An isoleucine in a β-strand marks this site on a truncated long-chain-fatty-acid–CoA ligase from Carboxydothermus: the starting antibody Fv meets both its side chain and its backbone. All structures and outcomes below come from comparing computed models, not from measurement.

Target sequence: MTPREIEDVFYEYAEVLDVAVVGINEPLATENAVAFVVLKDKAYVEKLLEFCRTKLPPRYIPKKIIPVDFIPKTKTGKVLFGELKEKAI

Starting Fv: VH: QVQLVQSGAEVKKPGSSVKVSCKASGGTLNSDGISWVRQAPGQGLEWMGGITWIYGTTNYAQKFQGRVTITADESTSTAYMELSSLRSEDTAVYYCAREGEYLDVASGRIAIYNDIWGQGTTVTVSS VL: QSALTQPASVSASPGQSITISCTGTSSDVSSLNSVSWYQQHPGKAPKLLIFDTSSRPSGVSHRFSGSKSGNTASLTISGLQAEDEADYYCSSSISSYQDVFGTGTKVTVL

Predicted structure:
């Protein structure tokens, strides 16, 4: 599965407002992947994991799920992956 | 660059209470938690408890359950720790620290780490 | 009460490498999870060096590295410098939103 396919699964959860899947190592591998999520309510992060377990094979679930207030983006809406990678390390 | 600035040193009598403040400056605490950690003279760090900012959910170490109250005022970006029924062994430096949090998938646990620390508040309990 | 056990002290000469262990020894910490490391100079607040066992925050020297094997985590300081003389603490989560600090290690640079 690609990072985008994983993000699409996260978006199926109603509490997810935004998501970015970032690899710690390059190229991206799921065993080193981190998901940054914007949730309507951060209390749902554990329930989000339960949801992911029903939708994703274990090897594709990012090793960390980090709730954040926003995902940094350029003015054109592109995710600033350099800033996210720094937060993931 | 968030900085945490704590209230000044306090001298207290046994049996009284102390309330220490922790104010964020240069940023906001609105999505982050705050931990409170103390250190008695010549001793190690001791986690006391924390508060998740948005929902006001508190978590206390069992040792302090019933004596510690952690609160927050979102409008002033200030967290508070109140320790009651003070004893001489409560003499310590009290730190606030911003909580970084993440769900660790392998354990299913919310992990805490403290990335920004206040300067510390010395509380002396003496008769 | 649960504790993470660390050696009381470690010393080495400038330029050497040292390793500080952190071992879970109570029923509350039967297996280490998400270990963090902190450095504390005398009279100063602690500073985060490592979180999530091996992750180094921005601005922390690459001379600091973390690892874990079984119920023991390790902090390694390579190329020891005089300013590394400080106290070092590990921490780990014993349950969601519940944390515990290790016993602390004094590092002396000879």
């Amino acid at each position: 599965m690609t990072p985008r396919e994983i993000e699409d699964v996260f978006y199926e959860y109603a509490e997810v407002l935004d998501v970015a899947v970032v690899g710690i190592n390059e190229p991206l591998a799921t065993e080193n992947a981190v998901a940054f999520v914007v949730l309507k309510d951060k209390a749902y992060v554990e329930k989000l994991l339960e949801f992911c377990r029903t939708k994703l094979p274990p090897r594709y679930i990012p090793k960390k799920i980090i709730p954040v207030d926003f995902i940094p983006k350029t003015k054109t809406g592109k995710v600033l992956f350099g800033e996210l990678k720094e937060k993931a390390i | 660059q968030v900085q945490l600035v704590q209230s000044g040193a306090e001298v207290k009598k046994p049996g009284s209470s102390v309330k220490v403040s922790c104010k964020a400056s240069g940023g906001t605490l609105n999505s982050d938690g705050i931990s409170w950690v103390r250190q008695a003279p010549g001793q190690g760090l001791e986690w006391m408890g924390g508060i998740t900012w948005i929902y006001g959910t508190t978590n206390y170490a069992q040792k302090f359950q019933g004596r510690v109250t952690i609160t927050a005022d979102e409008s002033t970006s200030t967290a508070y720790m109140e320790l009651s029924s003070l004893r001489s062994e409560d003499t310590a430096v009290y730190y606030c620290a911003r909580e970084g949090e993440y769900l660790d998938v392998a354990s299913g646990r919310i992990a805490i780490y403290n990335d920004i620390w206040g300067q510390g508040t010395t509380v002396t309990v003496s008769s | 009460q649960s504790a993470l056990t660390q050696p009381a002290s470690v010393s080495a000469s400038p330029g050497q490498s040292i390793t500080i262990s952190c071992t879970g020894t109570s029923s509350d910490v039967s297996s280490l999870n998400s270990v963090s490391w902190y450095q504390q100079h005398p009279g100063k607040a602690p500073k985060l060096l490592i979180f999530d066992t091996s992750s180094r925050p921005s601005g922390v020297s690459h001379r600091f590295s973390g690892s874990k094997s079984g119920n023991t985590a390790s902090l390694t300081i390579s190329g020891l410098q005089a300013e590394d003389e400080a106290d070092y603490y590990c921490s780990s989560s014993i349950s969601s939103y519940q944390d515990v600090f290790g016993t602390g290690t004094k590092v002396t640079v000879l």

Binder residues carry H: (heavy) or L: (light), and target residues have no prefix. Numbering is sequential along each chain. The parent is the best design so far.

The isoleucine is I65. In CDR-H3, H:L103 and H:V105 pack against it and nearby helical L49, forming backbone hydrogen bonds with I65 and K63 respectively. H:Y102 and L:D52 flank K64.

## Variant 1

H:N30S/L:F51M seems to help predicted binding. In CDR-H1, H:S30 rests against D69, where the asparagine had no steady contact, while framework L:M51 loses the phenylalanine's packing on I89. The smaller serine may fit better beside the target loop, though neither mutation is isolated. Both are carried forward.

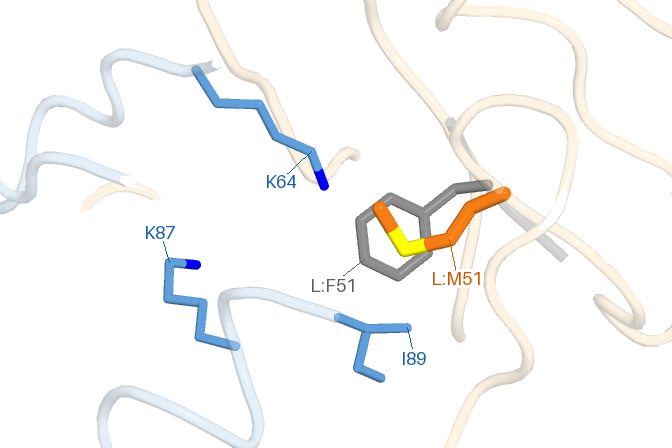
L:F51M with target K64, K87 and I89; in the close-ups, old side chains are gray, new ones orange and target residues blue. Here and below, any dashes link polar atoms that lie close in one sampled model; some don't hold up in repeat predictions, and the text doesn't count them.

## Variant 2

With H:S30N/L:S93D, predicted binding deteriorates relative to the parent. The pose shifts, the restored asparagine meets E86 instead of D69, and L:D52 stops packing on K64. L:93, in CDR-L3, has no steady contact either way. The shift may account for the loss, and the parent stays.

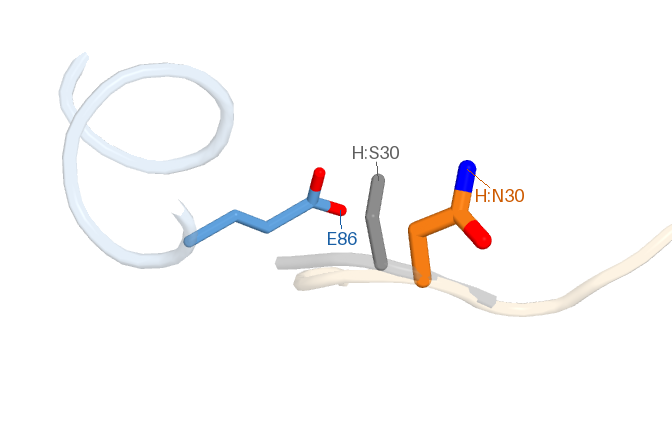
H:S30N with target E86, the old binder laid onto the new pose.

## Variant 3

With H:L103Y/H:D104I, the binder's modelled hold loosens sharply. No reliable pose emerges. The parent's leucine nestles against V45, L49 and I65, a hydrophobic patch that may not suit a larger, polar-tipped ring. H:D104 only grazes K63, but its replacement could also matter.

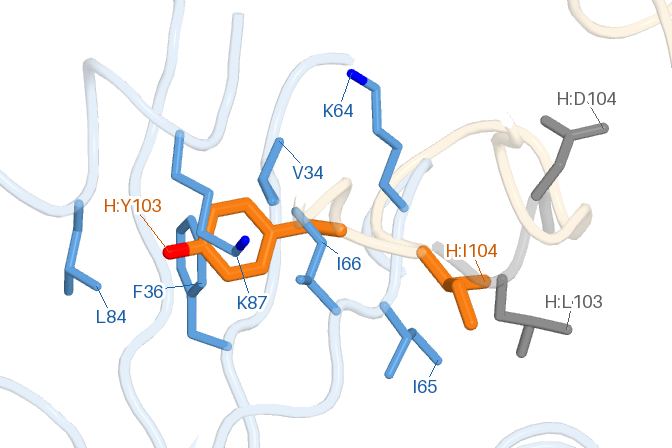
H:L103Y/H:D104I laid onto the parent's pose, with target V34, F36, K64, I65, I66, L84 and K87.

## Variant 4

The H:Y55R/H:L103F variant is predicted to bind far less strongly than the parent. Its placement is uncertain. H:Y55, in CDR-H2, only brushes K42 in the parent, and arginine would bring like charge near that lysine. A second aromatic replacement for H:L103 also raises suspicion about shape.

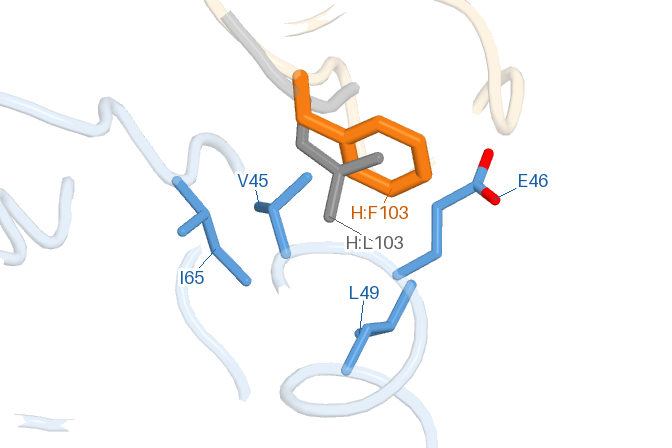
H:L103F with target V45, E46, L49 and I65.

## Variant 5

H:S30R/H:D104L seems to hurt predicted binding badly. The model cannot settle on a pose. Arginine may be too long for the serine's spot beside D69, despite the complementary charge. As in variant 3, an aspartate near K63 also becomes hydrophobic.

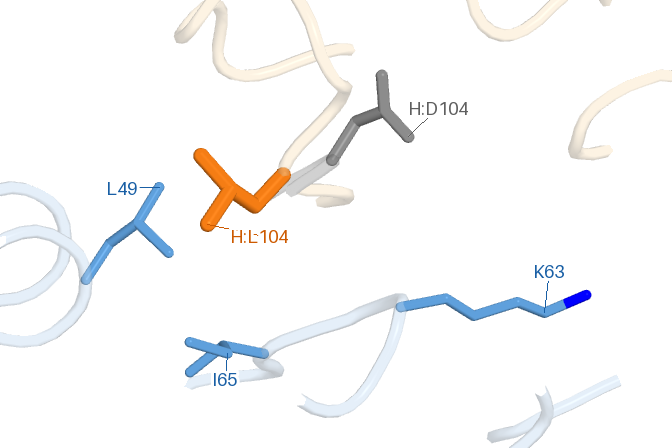
H:D104L laid onto the parent's pose, with target L49, K63 and I65.

## Variant 6

With H:G100R/L:Y97F, predicted binding improves greatly. Neither position, in CDR-H3 and CDR-L3 respectively, has steady target contact before or after. Elsewhere, H:S31 gains a hydrogen bond to D69 and H:W53 packs on K42 and P67, while L:S55 leaves I89. The effect is probably indirect, perhaps through loop shape. This becomes the parent.

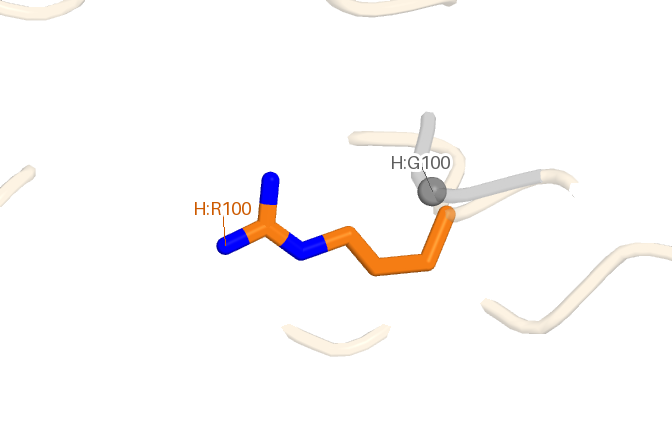
H:G100R, with no target residue close enough to draw.

## Variant 7

With H:Y55R/H:Y113I, the computed hold on the target loosens markedly. No dependable pose is found. In this parent, H:Y55 packs on A43 and hydrogen-bonds to E46, while H:Y113 in CDR-H3 skims K87, A88 and I89. Both H:Y55R variants fare badly, hinting that the ring suits this helix better than a flexible cation, although neither isolates it.

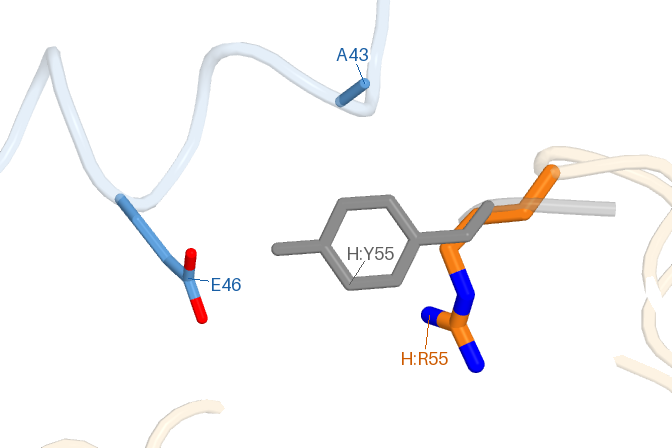
H:Y55R laid onto the parent's pose, with target A43 and E46.

## Variant 8

The H:W53L/H:Y102K variant is expected to bind much more weakly than the parent. It has no trustworthy pose. The mutations remove the CDR-H2 tryptophan lying on K42, P67 and V68 and the tyrosine lying on K64. A lysine facing K64 could be repelled, where a ring can cover its aliphatic stem.

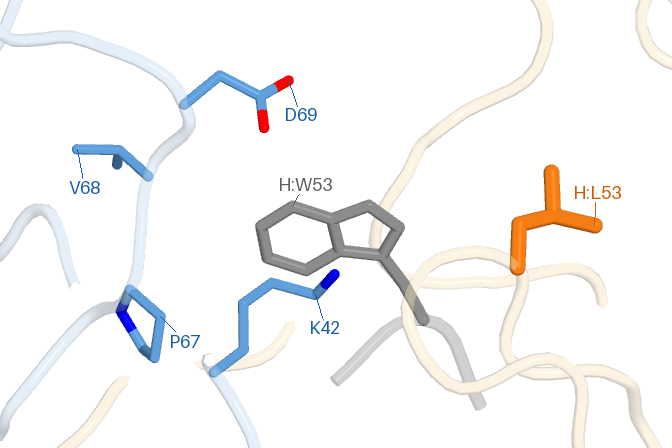
H:W53L laid onto the parent's pose, with target K42, P67, V68 and D69.

## Variant 9

H:Y102W/L:P57L seems not to matter for predicted binding. Tryptophan keeps the packing on K64 and reaches I66, suggesting room for a larger ring. CDR-L2 loses the proline's faint contact with I89, and H:I54 leaves K42. Gains and losses may cancel, and the parent is retained.

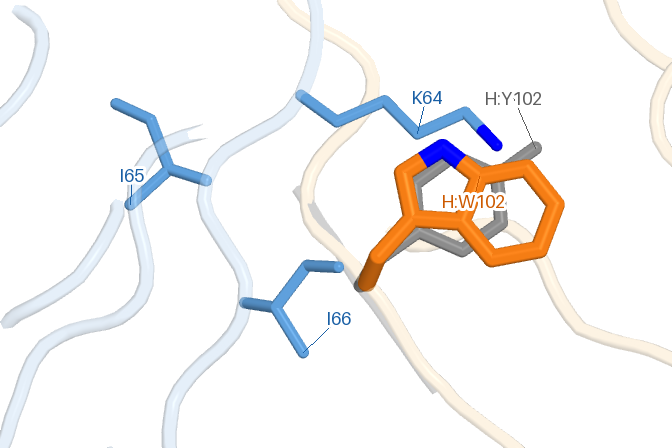
H:Y102W with target K64, I65 and I66.

## Variant 10

With H:S31N/H:E101W, predicted binding deteriorates steeply. H:N31 lacks the serine's hydrogen bond to D69, and H:W101 makes no steady contact where the glutamate grazed I66. The pose shifts, taking H:W53 off K42, P67 and V68. Either larger side chain could be upsetting the fit.

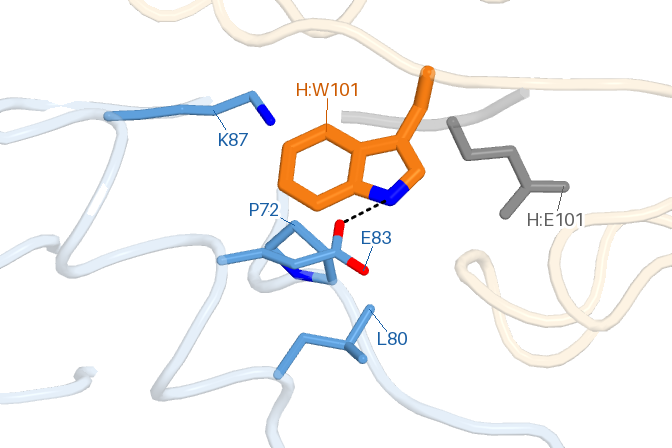
H:E101W with target P72, L80, E83 and K87, the old binder laid onto the new pose.

## Variant 11

With H:Y102M/L:M51I, the predicted hold becomes much looser. The binder cannot be placed with confidence. In the parent, H:Y102 lies on K64 and L:M51 now lies on I89. Losing the flat ring may be costly, as may putting a β-branched residue into the framework.

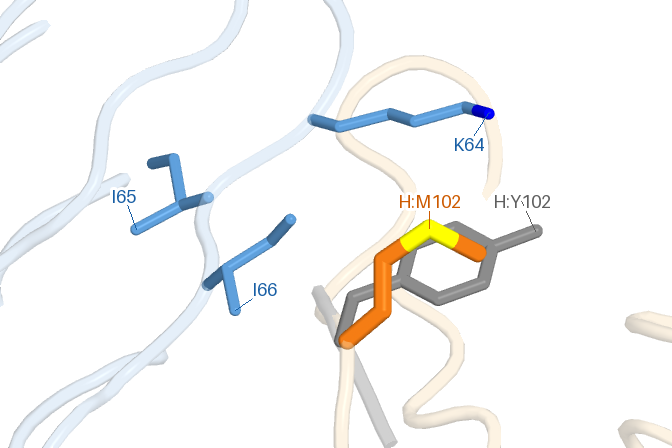
H:Y102M with target K64, I65 and I66.

## Variant 12

The H:E99Q/L:S30G variant is predicted to bind more strongly than the parent. One mutation removes a charge at the base of CDR-H3, and the other removes a CDR-L1 side chain. Neither position touches the target steadily before or after, so contacts do not explain the gain. Both join the parent.

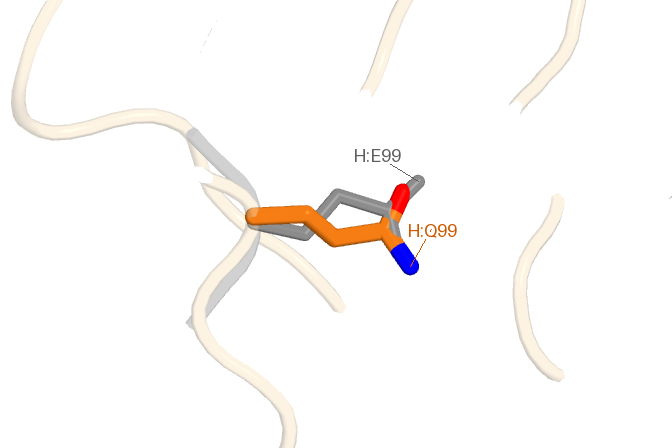
H:E99Q, with no target residue near enough to draw.

## Variant 13

H:L103F/H:V105A seems to hurt modelled binding severely. H:F103 keeps the leucine's contacts with V45, E46, L49 and I65. H:A105 keeps the backbone hydrogen bonds to R53 and K63 and still touches L49 and K63, but loses the valine's packing on I61, K64 and I65. The L:D52 salt bridge to K63 also goes. Alanine probably underfills this hydrophobic spot, though phenylalanine may share the blame.

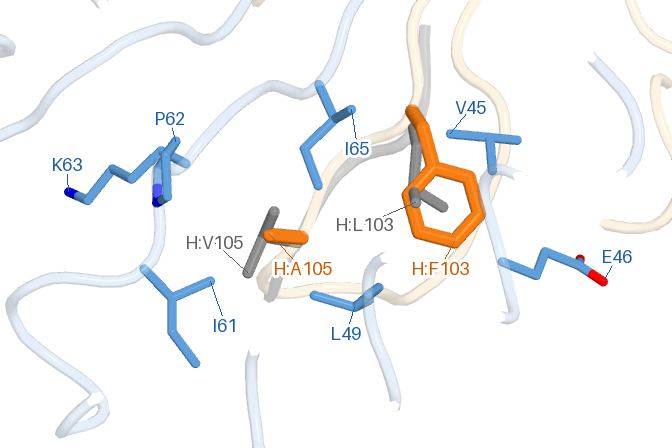
H:L103F/H:V105A with target V45, E46, L49, I61, P62, K63 and I65.

## Variant 14

With H:W53S/L:D99L, predicted binding stays about the same. Serine only brushes K42, giving up the tryptophan's packing there and on P67 and V68. H:I54 gains V45, H:V105 leaves K64, and L:99 in CDR-L3 remains without steady contact. The tryptophan appears dispensable here, which casts more suspicion on H:Y102K in variant 8. The parent is kept.

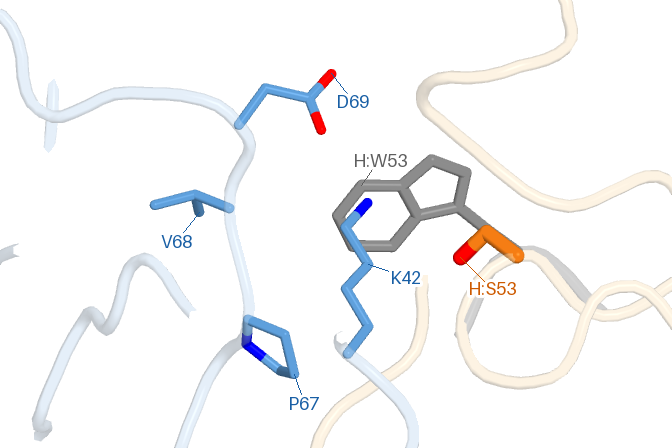
H:W53S with target K42, P67, V68 and D69.

## Variant 15

With H:Y102M/H:L103F, the computed hold slackens greatly. Both new residues keep their predecessors' partners: K64 and I66 for H:M102, and V45, E46, L49 and I65 for H:F103. H:R100 gains packing on K87, and H:D104 packs and forms a salt bridge with K64, while H:V105 loses K64 and L:D52 loses its bridge to K63. These exchanges do not clearly explain the drop; touching the same residues need not mean fitting them equally well.

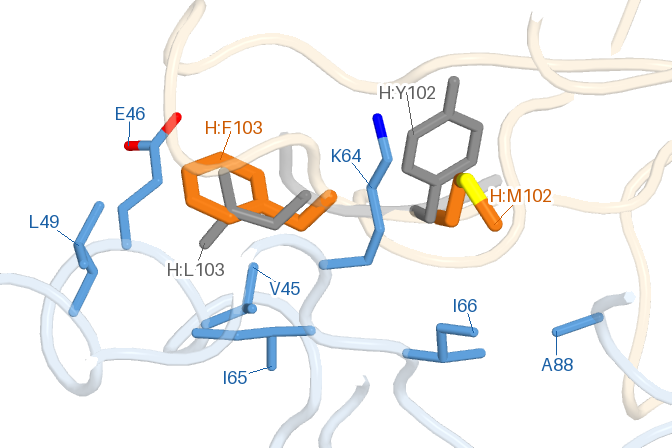
H:Y102M/H:L103F with target V45, E46, L49, K64, I65, I66 and A88.

## Variant 16

The H:W53L/H:L103Q variant is predicted to bind far more weakly than the parent. No convincing pose results. Since the tryptophan on K42, P67 and V68 could be replaced in variant 14, the likelier cause is a polar amide facing V45, L49 and I65. Leucine at H:53 is not cleared, however, as both variants carrying it fare badly.

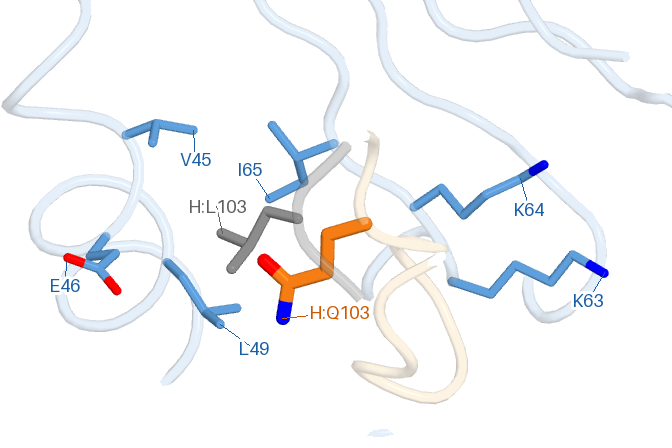
H:L103Q laid onto the parent's pose, with target V45, E46, L49, K63, K64 and I65.

## The resulting design

Variant 12 is the best overall, with a confidently modelled interface and far better predicted binding than the start. It carries H:N30S/H:E99Q/H:G100R and L:S30G/L:F51M/L:Y97F.

Final Fv: VH: QVQLVQSGAEVKKPGSSVKVSCKASGGTLSSDGISWVRQAPGQGLEWMGGITWIYGTTNYAQKFQGRVTITADESTSTAYMELSSLRSEDTAVYYCARQREYLDVASGRIAIYNDIWGQGTTVTVSS VL: QSALTQPASVSASPGQSITISCTGTSSDVGSLNSVSWYQQHPGKAPKLLIMDTSSRPSGVSHRFSGSKSGNTASLTISGLQAEDEADYYCSSSISSFQDVFGTGTKVTVL

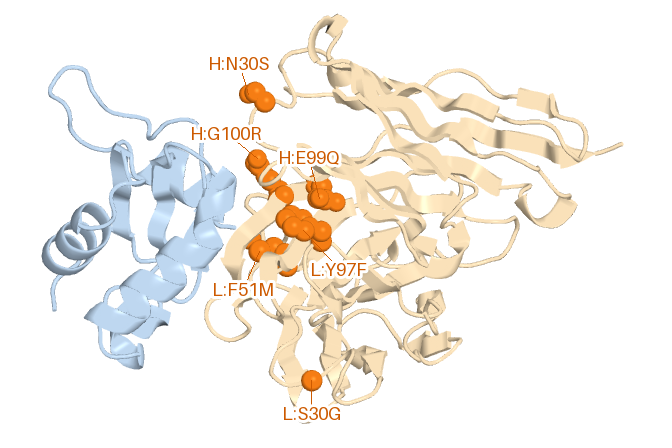
The whole final complex, with the target pale blue, the binder pale orange and side chains that differ from the start as orange spheres.

## What this target wants

The predictions favor a CDR-H3 that pairs its backbone with K63 and I65 and fills the neighbouring hydrophobic patch with branched aliphatic side chains. That means leucine at H:103 against V45, L49 and I65, and valine at H:105 against L49, I61 and I65. K64 appears to prefer a ring at H:102, either tyrosine or tryptophan, and L:D52 supplies negative charge for K63 and K64.

Around this core, the models favor serines at H:30 and H:31 near D69, and tyrosine at H:55 against A43 and E46. L:M51 covers I89, while H:W53 looks replaceable. Positions without steady contact also deserve attention, since the largest predicted gain comes from a pair of them.

The predictions argue against aromatic or polar residues at H:103, alanine at H:105, lysine or methionine at H:102, arginine at H:55 and hydrophobic residues at H:104. Every mutation comes paired with another, so each of these preferences remains an inference.